Biochemist: What surface does the binder cover?

Structural biologist: A patch of loops around a short stretch of strand, on a But2 C-terminal domain-containing protein from Xylariales fungi, possibly just one domain of it. All structures and effects on binding here are computed, not measured.

Biochemist: The target is MGLSDPTPSSTGCPGELTDEWESPNLIVPVDSSHPNKAYGSSTSGEVSSTISSIFRFHVPSSDAGKTCKLVFFLPNKTEDASTKLVGSGAIEFSRLDGGVDLDTTQNNLPDMAQSYNRLAVAPGNAYTIESFTCPSDEDVVVELSSAPGSQTALRFAQDSTDACPLGLYLLATASGDVEL

Our starting minibinder is QQQQRNEDDDDEAERAQLILILQRIINRMRRYLKRFINQGGSEESFEEFIRALLQDPEFMDLLAELVAFMRRRQQQ

Predicted complex (target, then binder):
């Protein structure tokens, strides 16, 4: 059962970037229809039947042992030419087992280590994709792809402005309190 | 000497790299800036903010990444 509940806010933003957080240090699209082409860095995530987007986060040692949460924000913006969603919105979020860089392509992409979650995303919402113990001084590499059979097409501009964050982020929170 | 006429695609990818690097630098700075503001924004707390930032190895690594990126652009 997913723990990803939408959290509407009074400003129309689905959530806030609170606690310690990291934005991606690399976003690269890969395209199965051009499987040897390296597209390099992007500031947008794009997902379609042939395109997946790879997000890389670096977790600093100061966050080691905290609870890392992978969160996706998709605010509802009226002038959002940079955001498009077509189809069911079903997206698969997966952890990759290995590094990525500017030369990454569909054919040299690391293997999937774990499927984190499969969610039908919609504007106006925020989703907690997965929680895990933060590693120390290590990269976390996540692939966003269209869920099999969904025909989802999604494009969003990664934007960490204060008002309404948009895109994928890694939040590090102190371990949850145990009620003793 | 060999210039390809479609330099716009390369420029866009390089701008994306720069933007992501700058976002990470700003996000890292905000970690200390919030503390400085919460402490009243005094000259003494500003000096501590700068010292803490310069003693942060992750921040220094981000600055080195930015310098390396800019150096590569100047050599193109």
């Amino acid at each position: 059962m997913g723990l990803s509940d939408p959290t509407p806010s009074s400003t129309g933003c689905p959530g806030e970037l609170t606690d310690e957080w990291e934005s991606p240090n690399l976003i690269v699209p890969v395209d199965s229809s051009h499987p040897n082409k390296a597209y390099g860095s992007s500031t947008s995530g794009e997902v379609s039947s042939t395109i997946s987007s790879i997000f890389r986060f670096h977790v600093p040692s100061s966050d080691a042992g905290k609870t890392c949460k992978l969160v996706f924000f998709l605010p509802n913006k009226t002038e959002d030419a940079s955001t498009k969603l077509v189809g069911s919105g079903a997206i698969e979020f997966s952890r990759l087992d290995g590094g990525v860089d500017l030369d990454t392509t569909q054919n040299n992409l690391p293997d999937m280590a774990q499927s984190y979650n499969r969610l039908a995303v919609a504007p106006g919402n925020a989703y907690t994709i997965e929680s895990f113990t933060c590693p120390s001084d290590e990269d976390v590499v996540v692939e966003l792809s269209s869920a099999p059979g969904s025909q989802t097409a999604l494009r969003f501009a990664q934007d960490s402005t204060d008002a309404c964050p948009l895109g994928l982020y890694l939040l590090a929170t102190a371990s949850g309190d145990v009620e003793l | 000497q060999q210039q390809q006429r479609n330099e716009d695609d390369d420029d866009e990818a390089e701008r994306a790299q720069l933007i992501l690097i700058l976002q990470r630098i700003i996000n890292r700075m905000r970690r200390y800036l919030k503390r400085f503001i919460n402490q009243g924004g005094s000259e003494e707390s500003f000096e501590e903010f700068i010292r803490a930032l310069l003693q942060d190895p992750e921040f220094m690594d981000l600055l080195a990444e930015l310098v390396a990126f800019m150096r590569r652009r100047q050599q193109q």

Is Ala16Leu/Glu58Leu worth pursuing?

Structural biologist: No, predicted binding is far worse. The binder's Ala16, in its first helix, rests against target Ser41 and Ser42, while Glu58, in the third, meets target Pro60. The variant cannot be placed reliably. Leucine may be too bulky at 16, but the two changes aren't separated.

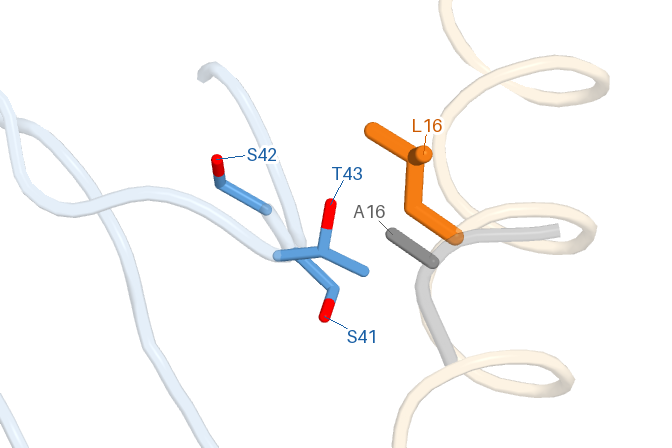
Ala16Leu beside target Ser41, Ser42 and Thr43, with the old side chain gray, the new one orange and target residues blue. These views use one predicted model apiece and draw its polar contacts as dashes; the text follows the consensus of the predictions, so the two can differ.

Biochemist: What happens with Gln17Glu/Leu20Gln?

Structural biologist: Predicted binding drops steeply. On the first helix, Gln17 lies against target Leu102, and Leu20 against target Leu26 and Ile27. The variant has no dependable docked position, though charged or polar groups plausibly suit these greasy partners poorly.

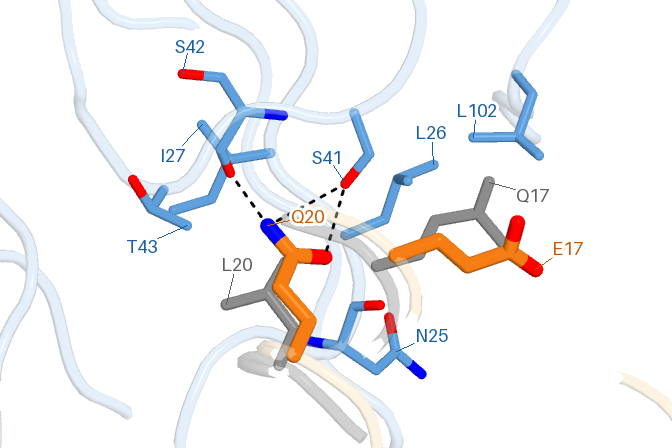
Gln17Glu/Leu20Gln near target Leu26, Ile27 and Leu102.

Biochemist: Does Gln17Met/Leu20Met/Arg28Ala/Arg31Lys compromise binding?

Structural biologist: Yes, it is predicted to bind worse. Further along that helix, Arg28 only grazes the target, but Arg31 forms salt bridges with target Glu20 and Asp63 and a hydrogen bond to Ser62. The new contacts are uncertain, so I can't single out a cause.

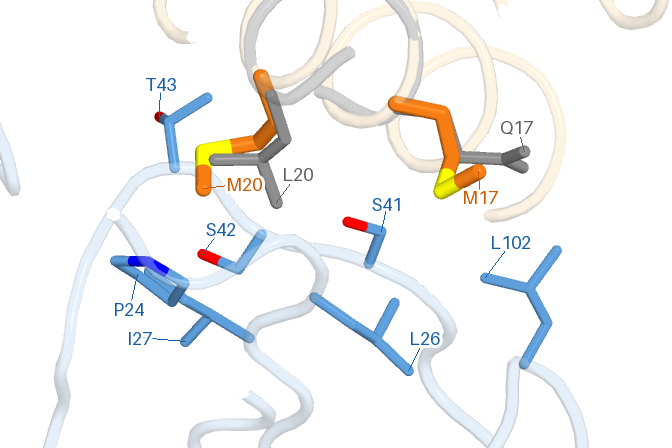
Gln17Met/Leu20Met near target Leu26, Ile27 and Leu102.

Biochemist: Is Gln17Met useful alone?

Structural biologist: Not for binding, which is predicted to stay about the same. Methionine keeps the contact with target Leu102 and adds Ser41, to no clear benefit. That suggests the previous loss involves the other changes. We keep the starting design.

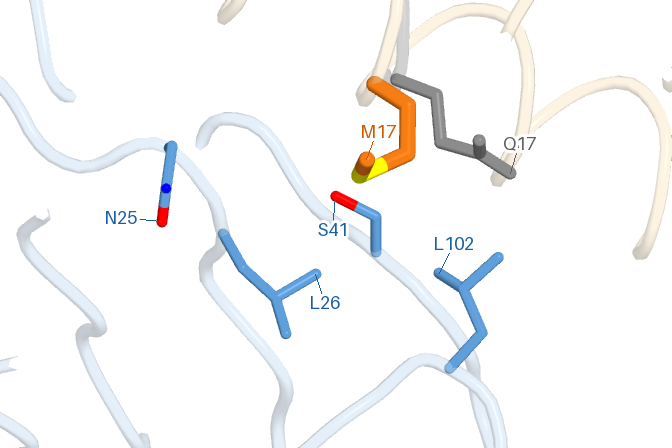
Gln17Met beside target Ser41 and Leu102.

Biochemist: Suppose we introduce Ala13Ser. What happens?

Structural biologist: Predicted binding increases. Ala13, on the first helix, just brushes target Tyr39 and Ser41. Serine settles against Gly40 and Ser41 and hydrogen-bonds to the Ser41 backbone, so a small hydroxyl seems to suit this loop's exposed peptide groups. Binder Asp9 also gains a salt bridge to target Lys37. This becomes the working design.

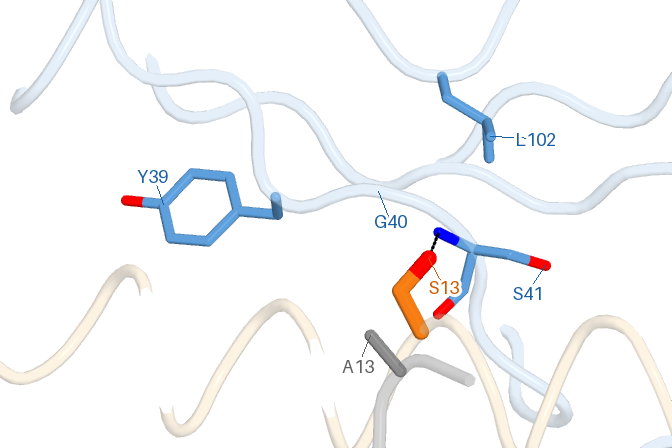
Ala13Ser beside target Tyr39, Gly40 and Ser41.

Biochemist: Does Glu12Ser/Glu58Phe cost us anything?

Structural biologist: No, it roughly matches the working design in the prediction. Either residue at 12 only skims target Ser41. Phe58 keeps the Pro60 contact and reaches target Glu22, but the pair brings no advantage and isn't kept.

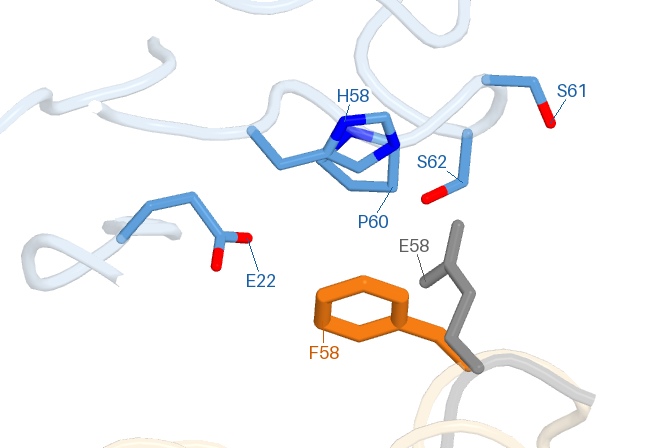
Glu58Phe near target Glu22 and Pro60.

Biochemist: Is Ala16Val worth taking forward?

Structural biologist: No, it is expected to bind far worse. Valine still touches target Ser41 and Ser42 and adds Thr43, but binder Leu20 loses its contact with target Leu26. I infer that a larger side chain props the helix away from the surface, which would also fit the leucine result.

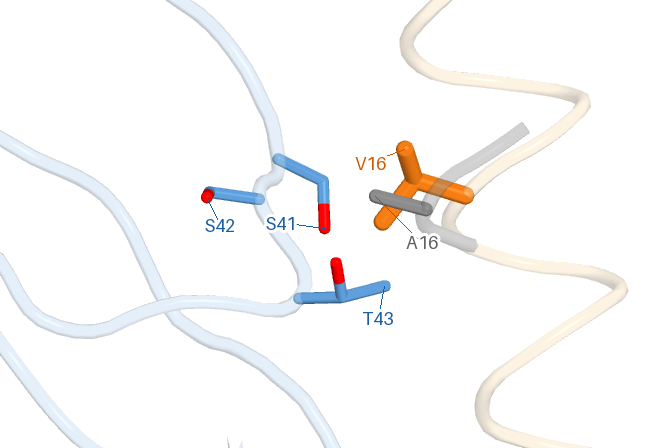
Ala16Val beside target Ser41, Ser42 and Thr43.

Biochemist: How does binding respond to Gln23Arg/Met29Ile?

Structural biologist: It increases in the model. Gln23, on the first helix, hardly reaches target Ser23 and Gln158, whereas the longer arginine hydrogen-bonds to the Gln158 backbone. Neither residue at 29 has a lasting target contact. The new bond is a plausible explanation, though it isn't tested alone. Both changes join the working design.

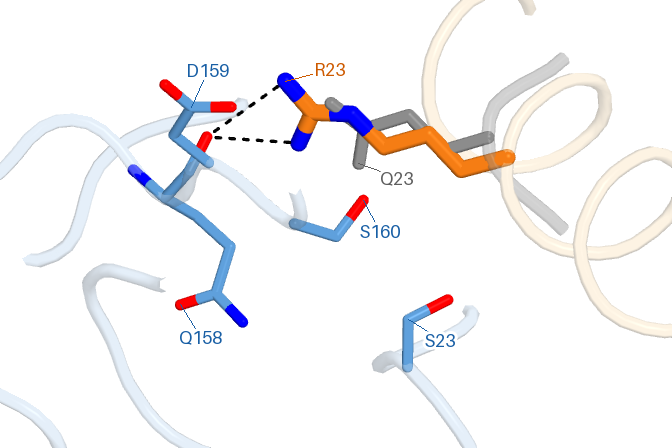
Gln23Arg near target Ser23, Gln158 and Asp159.

Biochemist: Does Arg28Val/Arg31Phe weaken binding?

Structural biologist: Yes, severely, according to the prediction. Arg28 remains marginal, while Arg31 now pairs with target Glu20 and Glu22 and hydrogen-bonds to the Trp21 backbone. The variant has no trustworthy placement. Phenylalanine can supply neither kind of bond, which may contribute.

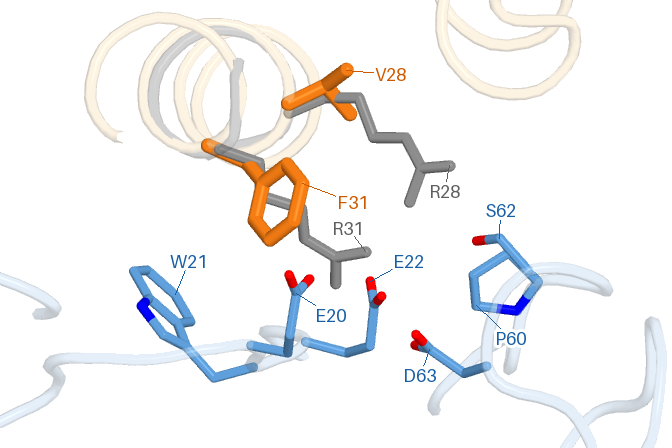
Arg28Val/Arg31Phe laid onto the earlier design's pose, near target Glu20, Trp21, Glu22 and Ser62.

Biochemist: Is there a case for Leu20Tyr/Arg31Glu?

Structural biologist: No, computed binding is far worse, and where the variant sits is unclear. Tyrosine could crowd leucine's place against target Leu26 and Ile27, and glutamate could be repelled by target Glu20 and Glu22, arginine's partners. Either might be responsible.

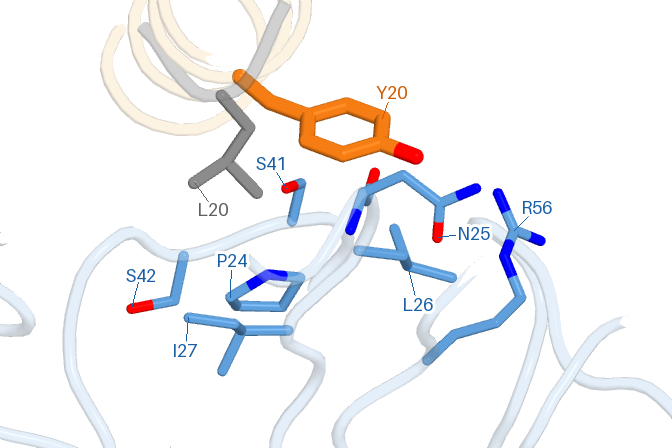
Leu20Tyr laid onto the earlier design's pose, near target Leu26 and Ile27.

Biochemist: What if we introduce Gln2Asn/Asp9Glu/Arg31Gln/Gln75Arg?

Structural biologist: Predicted binding rises. Gln31 gives up arginine's salt bridges but keeps the hydrogen bond to the target's Trp21 backbone, so positive charge there looks dispensable. Glu9 preserves the bridge to target Lys37, and position 75, in the third helix, still makes no stable contact.

The binder's N-terminal loop also engages more. Asn2 meets target Thr105, where glutamine had no regular partner. Gln3 lies against target Lys37 and makes a backbone hydrogen bond with Asn36, and Arg5 rests on target Tyr39. No single change can take the credit, and all four enter the working design.

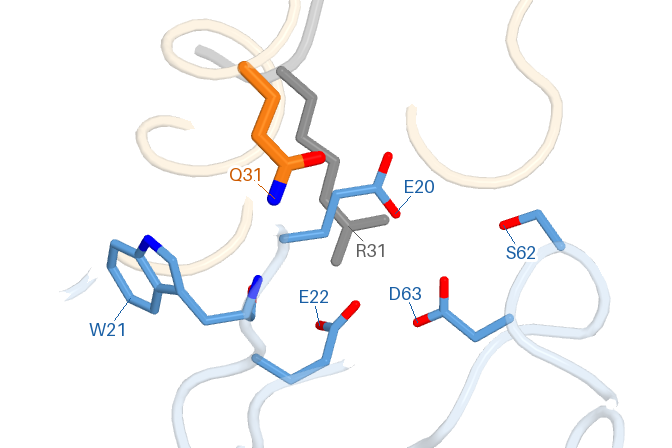
Arg31Gln near target Glu20, Trp21 and Glu22.

Biochemist: Does Lys34Pro/Arg35Tyr compromise binding?

Structural biologist: Yes, the predicted loss is large. Late in the first helix, Lys34 hydrogen-bonds to the target's Thr18 backbone and Arg35 forms a salt bridge with target Glu20. The variant can't be positioned with confidence, but both positive charges are gone, and proline may distort the helix.

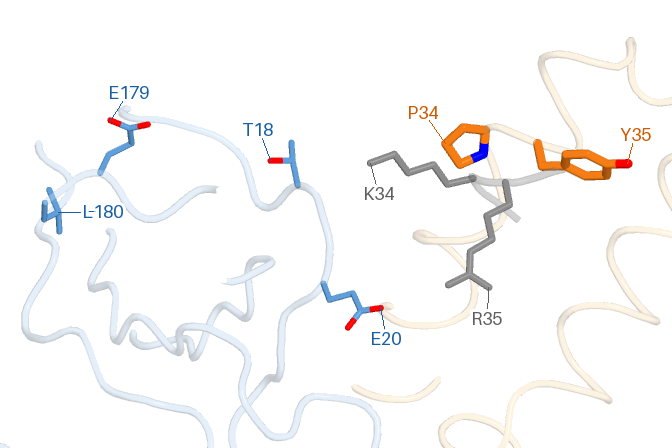
Lys34Pro/Arg35Tyr near target Thr18 and Glu20.

Biochemist: Is Gln1Pro/Asn2Val/Leu20Phe/Arg28Ile worth pursuing?

Structural biologist: No, it is modelled to bind far worse, with no reliable arrangement on the target. Gln1 and Arg28 have only glancing contacts to lose, while Asn2 touches target Thr105 and Leu20 touches Leu26. Every replacement of Leu20 so far accompanies a loss, hinting at a need for leucine's shape, but always alongside other changes.

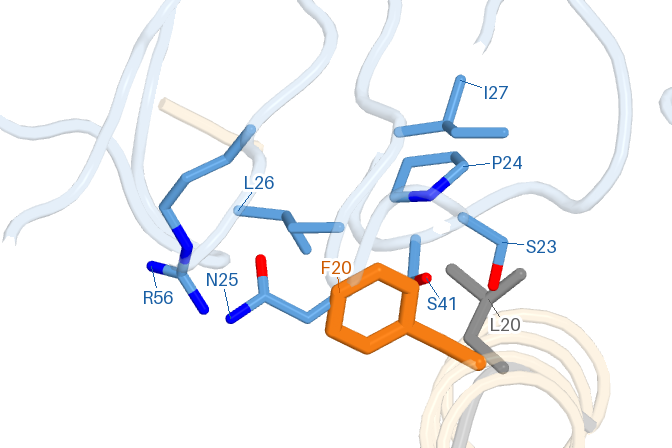
Leu20Phe laid onto the earlier design's pose, near target Asn25, Leu26 and Ile27.

Biochemist: What does Gln3Gly/Arg23Met/Gln39Ala/Glu58Val do to binding?

Structural biologist: It stays about level in the prediction. Gly3 trades the contacts with target Asn36 and Lys37 for a backbone hydrogen bond with Ala38. Met23 loses the bond to target Gln158 but leans on Asp159. Val58 still meets Pro60, and position 39 stays out of the interface.

Meanwhile, binder Asn27 swaps its hydrogen bond with the Trp21 backbone for bonds to target Ser23 and Ser160, and binder Arg30 bonds to the Ser160 backbone. Gains and losses may cancel. The working design stands.

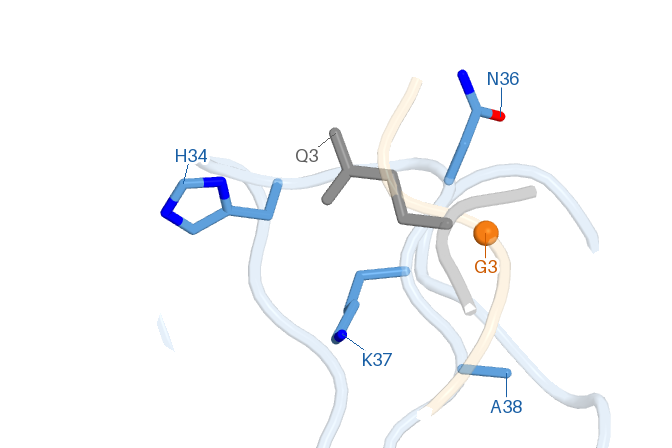
Gln3Gly near target Asn36, Lys37 and Ala38.

Biochemist: Does Gln1Asn/Ile19Thr hurt binding?

Structural biologist: No, predicted binding is much the same. Asn1 grazes target Asn36 as glutamine does, and Thr19, on the first helix, keeps isoleucine's contact with target Thr43, perhaps because both have a similar branched shape. Neither change is kept.

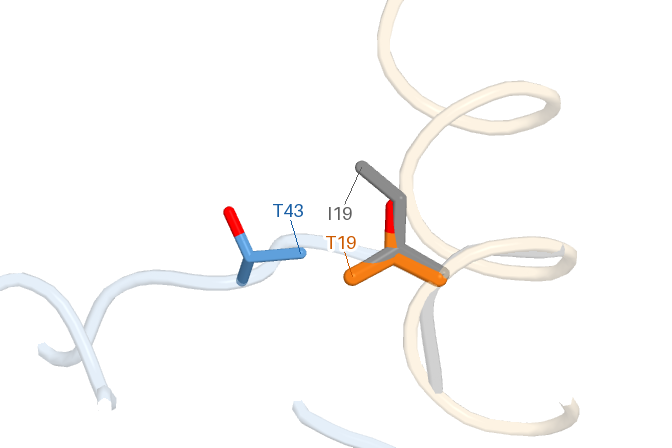
Ile19Thr beside target Thr43.

Biochemist: Which design comes out best overall?

Structural biologist: The one carrying Gln2Asn/Asp9Glu/Ala13Ser/Gln23Arg/Met29Ile/Arg31Gln/Gln75Arg. It is predicted to bind far better than the start, and its interface is modelled with confidence.

Its sequence is QNQQRNEDEDDESERAQLILILRRIINRIRQYLKRFINQGGSEESFEEFIRALLQDPEFMDLLAELVAFMRRRQRQ

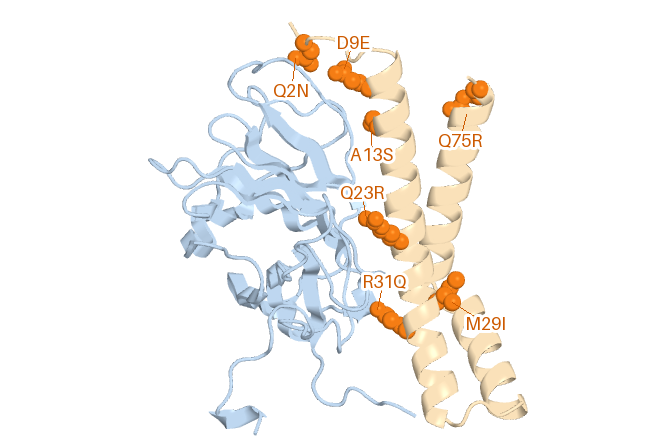
The final complex, with the target pale blue, the binder pale orange and side chains that differ from the start as orange spheres.

Biochemist: So what does this target want from a binder?

Structural biologist: The predictions favor a helix lying close against its loops. The clearest preferences, each from a lone change, are a small hydroxyl at binder position 13 for the target's Ser41 backbone, and alanine at 16 against Ser41 and Ser42. Less directly, they favor leucine at 20 against target Leu26.

Around that center, the best model uses hydrogen-bond donors aimed at the target's backbone: Arg23 to Gln158, Asn27 and Gln31 to Trp21, and Lys34 to Thr18. Complementary charges flank them, with binder Glu9 facing target Lys37 and binder Arg35 facing target Glu20, while the N-terminal loop adds contacts. Positions 12, 19, 23 and 58 appear to allow some variation, and 17 accepts methionine.

The predictions argue against extra bulk at 16. More tentatively, since those changes come in groups, avoid replacing Leu20, putting an aromatic or acidic residue at 31, or swapping the basic pair at 34 and 35 for proline and tyrosine.